Biochemist: The target is bacterial PRTRC system protein C: MPALKTEVLLREFYYNAIRIPDPGPHLSVDQVRDLLTPRFPEIATASVQGPEDVGNALRYKFVRAIGEKG

The starting nanobody, numbered sequentially rather than by an antibody scheme, is: EVQLVESGGGVVQPGGSLRLSCAASGFTSGVYIDYWYRQAAGIERELIAYIISSGTTGYVDSVKGRFTISRDNSENTMYLQMNSLRAEDTGLYYCARFEIILGPGSPTGPLSDHWGQGTLVTVSS

Predicted structure:
């Protein structure tokens, strides 16, 4: 039987070194980013990198679009 | 301690309106999602609406245009305004808050979820 894991991948989210638990499949990746704005106001303009398949999950990273080195 | 208390349920005729309240206390995270769920007899609990800590809302199709979720931060209370109620809206309505705990350093732990006891909504003629 094909592994159900390859068809039902969890999502992992990161902002800097902080792992963000997936709040649920009803929220889009952009909504997960927006969820964080009360704690990290700068994340509102962050780019979304991913998905990256890391075996058991699809990994997304929120990357600040601040002027660090461009 | 952490507590959610629903209120506002009752008996209403089809086409009527109710406003449910969910008073939250004891929570410390600023990163959370508030939910309304409902459960009719013999059916699994169903998500109907959510509001995230930054204010974005969402609804399942069956309630779009009829239900409105909102939050009053000064009262630490979330609301569900239910209009144009139908018999199929009958059920026990729960609020829930799912917190994301973002501790110092890394990594953070899993979601912390909390549920109220429910408030009954009956739509009957």
């Amino acid at each position: 039987m094909p592994a159900l894991k390859t068809e039902v991948l969890l999502r992992e989210f990161y902002y800097n070194a902080i792992r963000i638990p997936d709040p649920g499949p009803h929220l889009s990746v952009d909504q997960v980013r927006d969820l964080l704005t009360p704690r990290f106001p700068e994340i509102a303009t962050a780019s979304v990198q991913g998905p990256e398949d890391v075996g058991n999950a699809l990994r997304y990273k929120f990357v600040r679009a601040i002027g660090e080195k461009g | 301690e952490v507590q959610l208390v629903e209120s506002g349920g009752g008996v209403v005729q089809p086409g009527g309106s109710l406003r449910l309240s969910c008073a939250a206390s004891g929570f410390t995270s600023g990163v959370y999602i508030d939910y309304w769920y409902r459960q009719a007899a013999g059916i699994e609990r169903e998500l109907i609406a959510y509001i995230i800590s930054s204010g974005t809302t969402g609804y399942v199709d069956s309630v779009k245009g009829r239900f409105t979720i909102s939050r009053d931060n000064s009262e630490n209370t979330m609301y569900l305004q239910m209009n144009s109620l139908r018999a199929e809206d009958t059920g026990l309505y729960y609020c829930a808050r799912f917190e994301i705990i973002l501790g110092p350093g890394s990594p953070t732990g899993p979601l912390s979820d909390h549920w109220g006891q429910g408030t009954l909504v009956t739509v009957s003629s």

Structural biologist: All the structures and outcomes here are model predictions, plausible but untested by experiment.

Biochemist: Is the F98L mutant a stronger binder than the starting nanobody?

Structural biologist: Yes, it is predicted to be stronger, and it becomes the current lead. Phe98 in CDR3 has no steady target contact, whereas leucine packs against the target's Pro23. The smaller, branched side chain may fit this loop better.

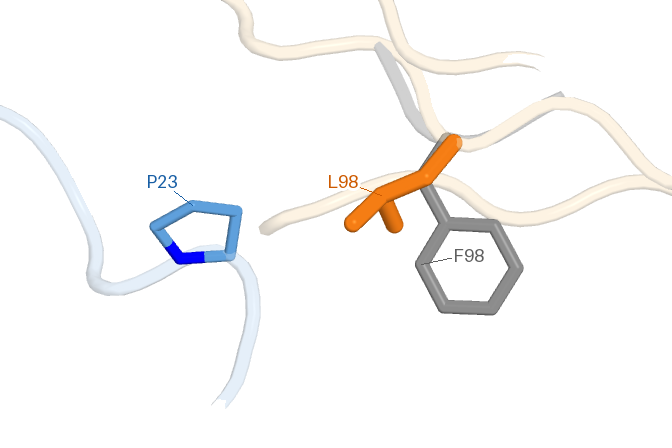
F98L beside target Pro23, with the old side chain gray, the new one orange and target residues blue. Only one of the repeated predictions is pictured each time, with dashes for its possible hydrogen bonds; the text goes by what most predictions agree on, which may be fewer bonds.

Biochemist: Consider G30D. Does it raise, lower or preserve binding?

Structural biologist: It raises predicted binding and is kept. Gly30 in CDR1 only grazes the target's helical Pro38, while aspartate rests against it. Having a side chain there probably helps.

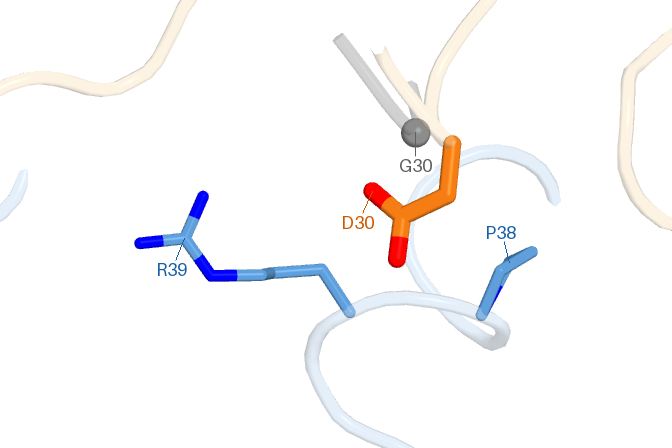
G30D beside target Pro38 and Arg39.

Biochemist: How does predicted affinity change with L102D and P107Y?

Structural biologist: It falls sharply. In the current lead's CDR3, Leu102 packs against target Arg39 and Phe40, its backbone hydrogen-bonding to Arg39, while Pro107 pairs backbones with target Arg19. The mutant cannot be placed reliably. A charge beside Phe40's greasy ring could be costly, but either mutation may be responsible.

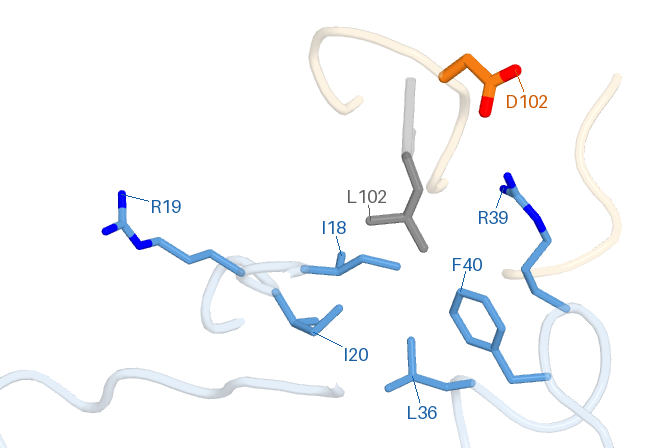
L102D laid onto the earlier pose, with target Arg39, Phe40 and nearby residues.

Biochemist: Do Y35W and S53A give better affinity than the current lead has?

Structural biologist: No, poorer predicted affinity. The binder loses hydrogen bonds from Tyr35 to target His26 and from Ser53 to the backbone of target Leu35. Both replacements only brush the target, and a new salt bridge between binder Asp30 and target Arg39 apparently cannot compensate.

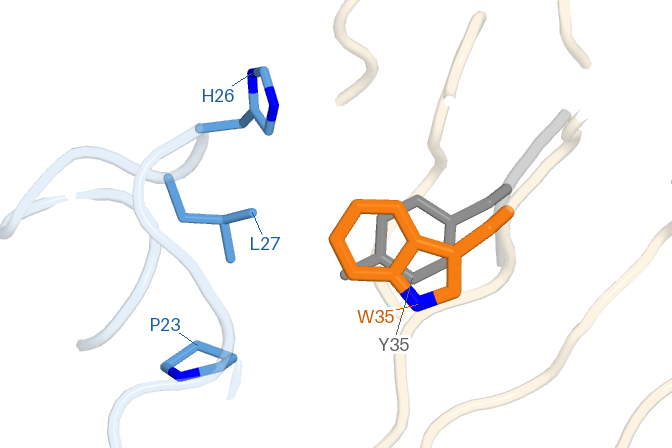
Y35W beside target Pro23, His26 and Leu27.

Biochemist: And Y35F: good idea or bad idea for binding?

Structural biologist: Bad idea; predicted binding drops. Phenylalanine keeps this CDR1 position against target His26 but lacks the hydroxyl that hydrogen-bonds to it, which likely matters. The backbone bond between binder Pro107 and target Arg19 also disappears.

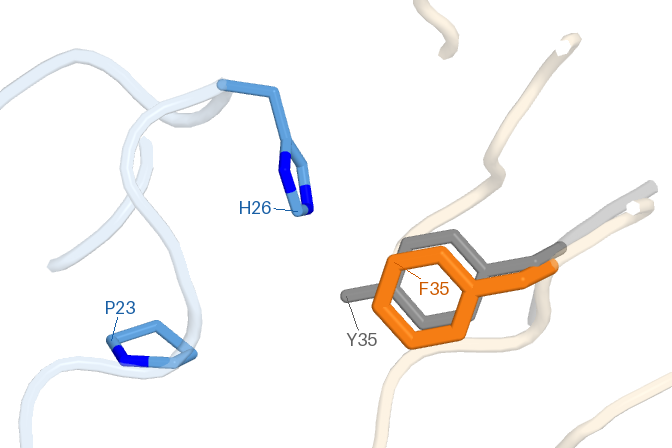
Y35F beside target Pro23 and His26.

Biochemist: Is the mutant with I52L and I100L a stronger binder than the current lead?

Structural biologist: Yes, it is modelled as stronger, and both carry forward. In CDR2, Leu52 keeps isoleucine's contacts with target Leu27 and Leu35 but trades Asp34 for Gln31. Binder Ser54 shifts its hydrogen bond from Asp34's backbone to its side chain, and binder Thr56 adds another. Those bonds may outweigh losses in CDR3, where position 100 goes from packing against target Pro21 and Leu35 to skimming Ile20 and Pro21, and Pro107 loses its backbone bond. Neither mutation can be credited alone.

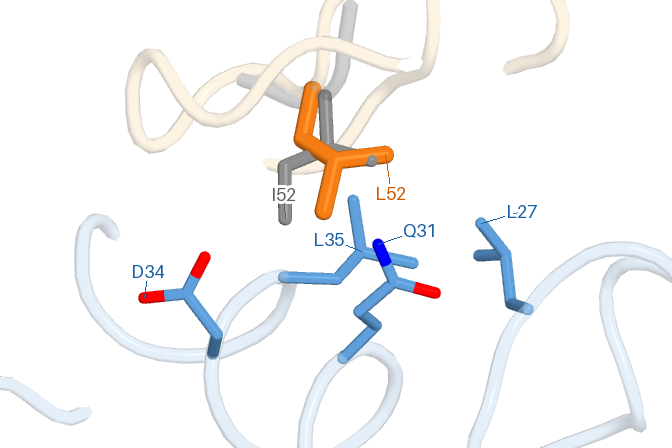
I52L among target Leu27, Gln31, Asp34 and Leu35.

Biochemist: Consider Y35W by itself. Does it raise, lower or preserve binding?

Structural biologist: It lowers predicted binding. Tryptophan lies against target His26 without tyrosine's hydrogen bond, and binder Tyr50 loses its packing on that histidine. As with phenylalanine, an aromatic ring alone seems insufficient.

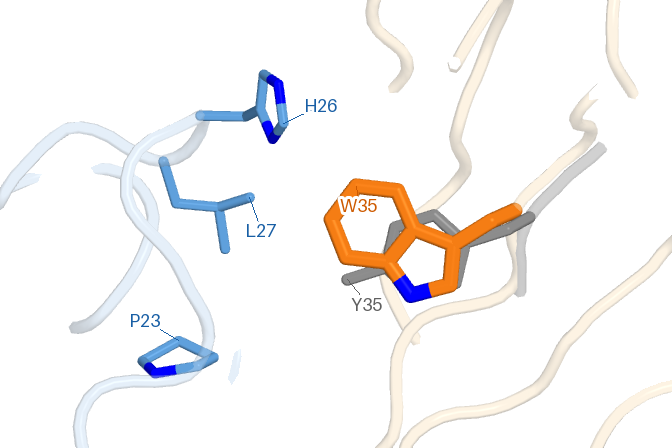
Y35W with target Pro23, His26 and Leu27.

Biochemist: Describe the change in predicted affinity from D30R.

Structural biologist: It holds steady, so the binder keeps Asp30. Aspartate now leans on target Arg39, while arginine leans on Pro38. Since reversing the charge makes little difference, the earlier gain over glycine probably isn't electrostatic.

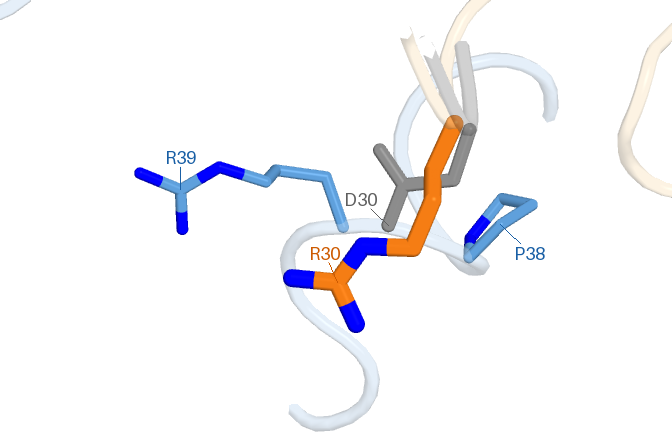
D30R beside target Pro38 and Arg39.

Biochemist: Does L52Y give better affinity than the current lead has?

Structural biologist: No, far poorer predicted affinity. Binder Leu52 nestles among target Leu27, Gln31 and Leu35, and with tyrosine no dependable binding arrangement emerges. A site that accepts isoleucine and leucine may be too tight for the ring.

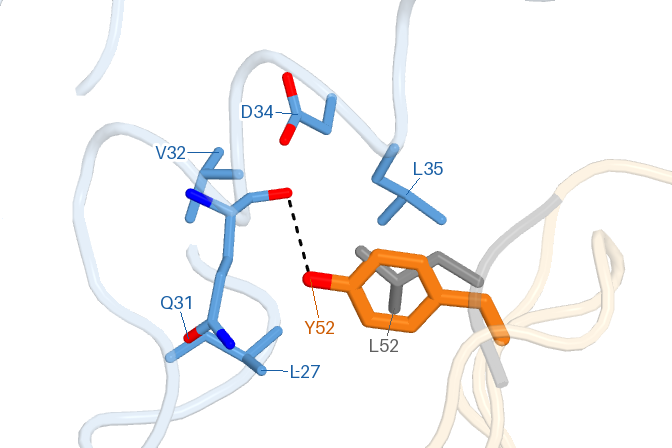
L52Y among target Leu27, Gln31, Val32, Asp34 and Leu35.

Biochemist: Y32P with L111M: good idea or bad?

Structural biologist: Bad; computed binding drops steeply. Binder position 32 loses its light touch on target Leu35, and position 111 moves from target Pro21 to Asp22 and Pro23. These contacts hardly explain so large a fall. Proline might distort CDR1, though its effect isn't isolated.

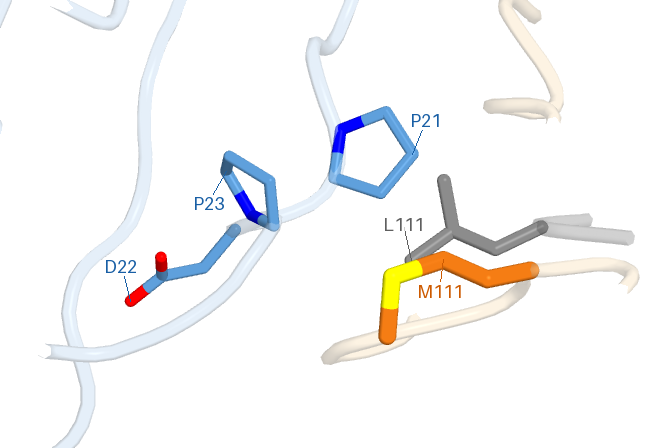
L111M beside target Pro21, Asp22 and Pro23.

Biochemist: Is the mutant with S53N and T56S a stronger binder?

Structural biologist: No, it is predicted to be weaker. Binder Asn53 meets target Pro38 but gives up serine's bond to the Leu35 backbone. Binder Ser56 only grazes target Gln31, and neither it nor Ser54 bonds to target Asp34. Losing three CDR2 hydrogen bonds is the likely cost.

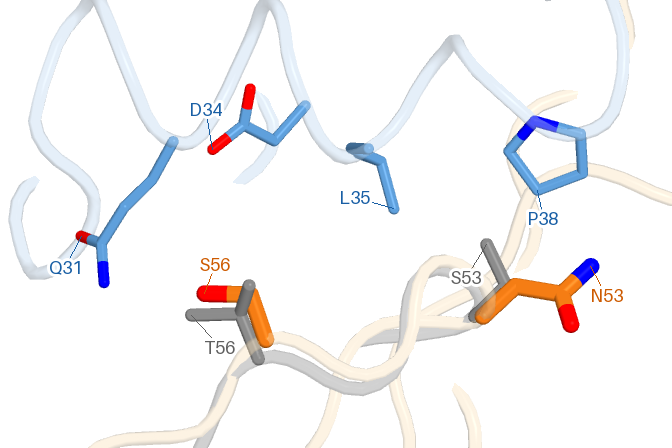
S53N and T56S with target Gln31, Asp34, Leu35 and Pro38.

Biochemist: Consider P107G with P110R. Do they raise, lower or preserve binding?

Structural biologist: They raise predicted binding, and both join the current lead. Neither CDR3 proline holds a steady contact beforehand. Now Gly107 forms backbone-to-backbone hydrogen bonds with target Ala17 and Arg19, and binder Gly109 adds one with Arg19. Binder Ser106 settles against Ala17, and Leu111 takes over from Ile33 on target Pro23. The new Arg110 scarcely reaches target Pro21, so removing the prolines may simply free the loop to lie along the target's strand.

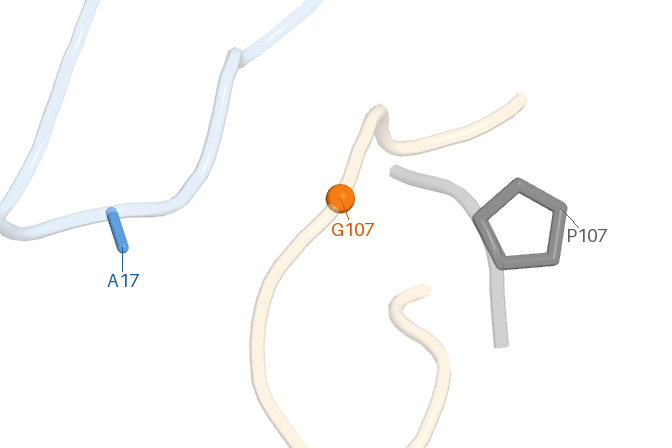
P107G beside target Ala17, with the old binder laid onto the new pose.

Biochemist: What happens to predicted affinity with S53W and G105Q?

Structural biologist: It falls. Binder Trp53 packs against target Pro38, which serine only brushes, but neighboring Leu52 loses target Gln31 and Leu35, and Ser54 stops packing against target Asp34. The bulky ring may displace CDR2. Binder position 105 also loses a faint contact with target Ile18, so either mutation could contribute.

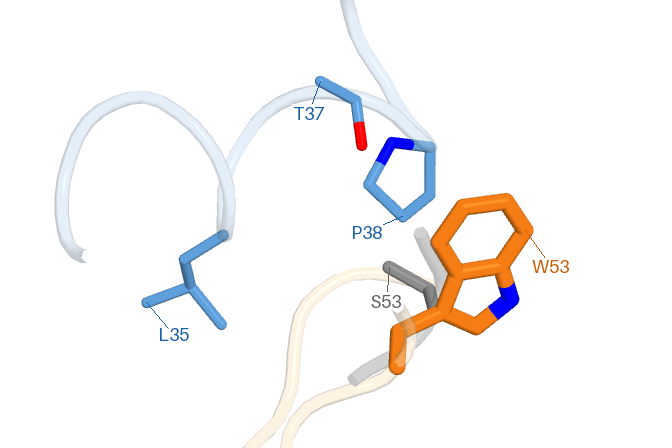
S53W beside target Leu35, Thr37 and Pro38.

Biochemist: Do Y32E and I33M give better affinity than the current lead has?

Structural biologist: No, much poorer modelled affinity. Binder Glu32 grazes target Leu35 as tyrosine does, and Met33 keeps Leu35 while adding target Pro23. However, binder Ser54 and Thr56 lose their bonds to target Asp34, and Leu52 loses target Gln31. These CDR1 changes seem to unsettle CDR2.

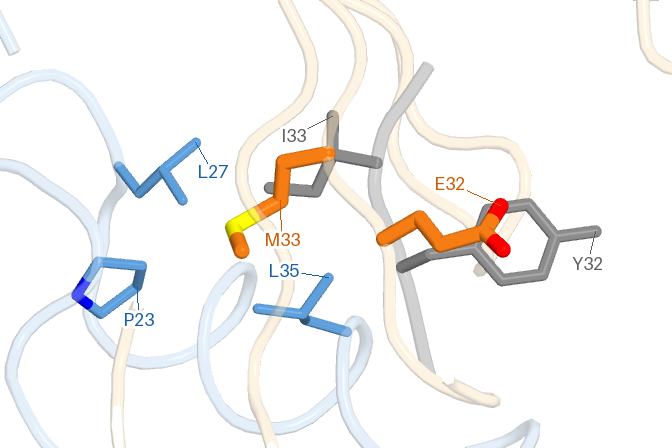
Y32E and I33M with target Pro23, Leu27 and Leu35.

Biochemist: T56H plus T108I: good or bad for binding?

Structural biologist: Bad; predicted binding drops. Binder His56 hydrogen-bonds to target Gln31 instead of Asp34, and binder Leu52 loses its Gln31 contact. In CDR3, Ile108 only skims target Arg19, where threonine packs. Either site may prefer threonine's compact, polar side chain.

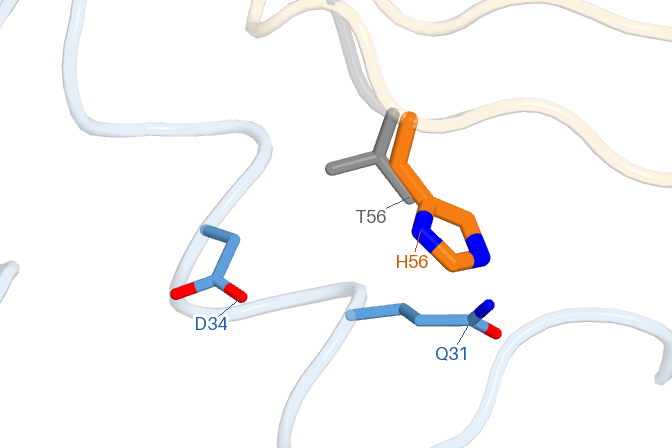
T56H beside target Gln31 and Asp34.

Biochemist: Is the mutant with T56D and L98F a stronger binder than the current lead?

Structural biologist: No, it is predicted to be far weaker. Binder Asp56 replaces a hydrogen bond to target Asp34 with a nearby negative charge, probably repelling it. Restoring binder Phe98 also forfeits the target Pro23 contact, undoing an earlier gain. Both plausibly hurt.

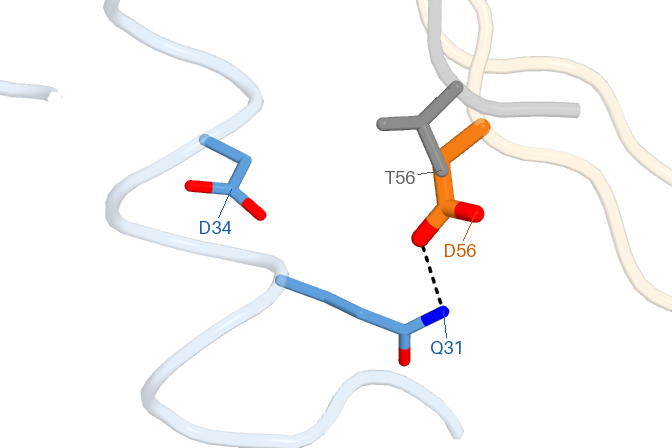
T56D beside target Gln31 and Asp34.

Biochemist: Which design ranks best overall?

Structural biologist: The one carrying G30D, I52L, F98L, I100L, P107G and P110R. It has a confidently modelled interface and is predicted to bind far better than the start: EVQLVESGGGVVQPGGSLRLSCAASGFTSDVYIDYWYRQAAGIERELIAYILSSGTTGYVDSVKGRFTISRDNSENTMYLQMNSLRAEDTGLYYCARLELILGPGSGTGRLSDHWGQGTLVTVSS

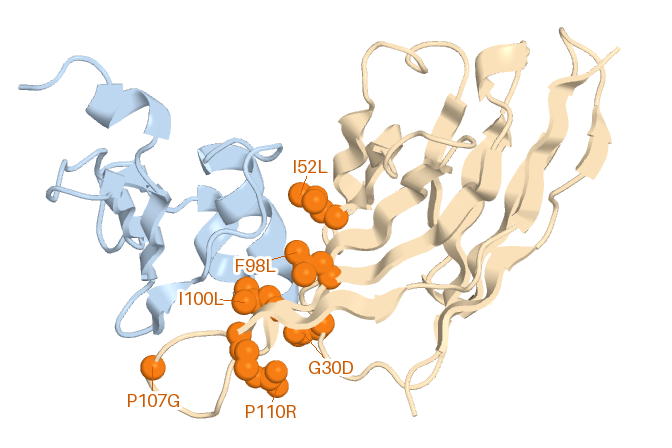
The final complex, with the target pale blue, the binder pale orange and side chains that differ from the start as orange spheres.

Biochemist: So what does this target want from a binder?

Structural biologist: The predictions favor leucines on its nonpolar patches: binder position 52 against target Leu27 and Leu35, positions 98, 100 and 111 around target Pro21 and Pro23, and position 102 on target Phe40. They also favor hydroxyl groups, with binder Tyr35 bonding to target His26, and Ser54 and Thr56 to target Asp34. CDR3 does best with Gly107 and Gly109 pairing with the target's backbone around Ala17 and Arg19, while binder position 30 accepts aspartate or arginine.

On the binder, the predictions disfavor phenylalanine or tryptophan at 35 and tyrosine at 52. Less certainly, because the evidence comes from paired mutations, they argue against negative charge at 56 or 102 and against replacing Tyr32 or Ser53.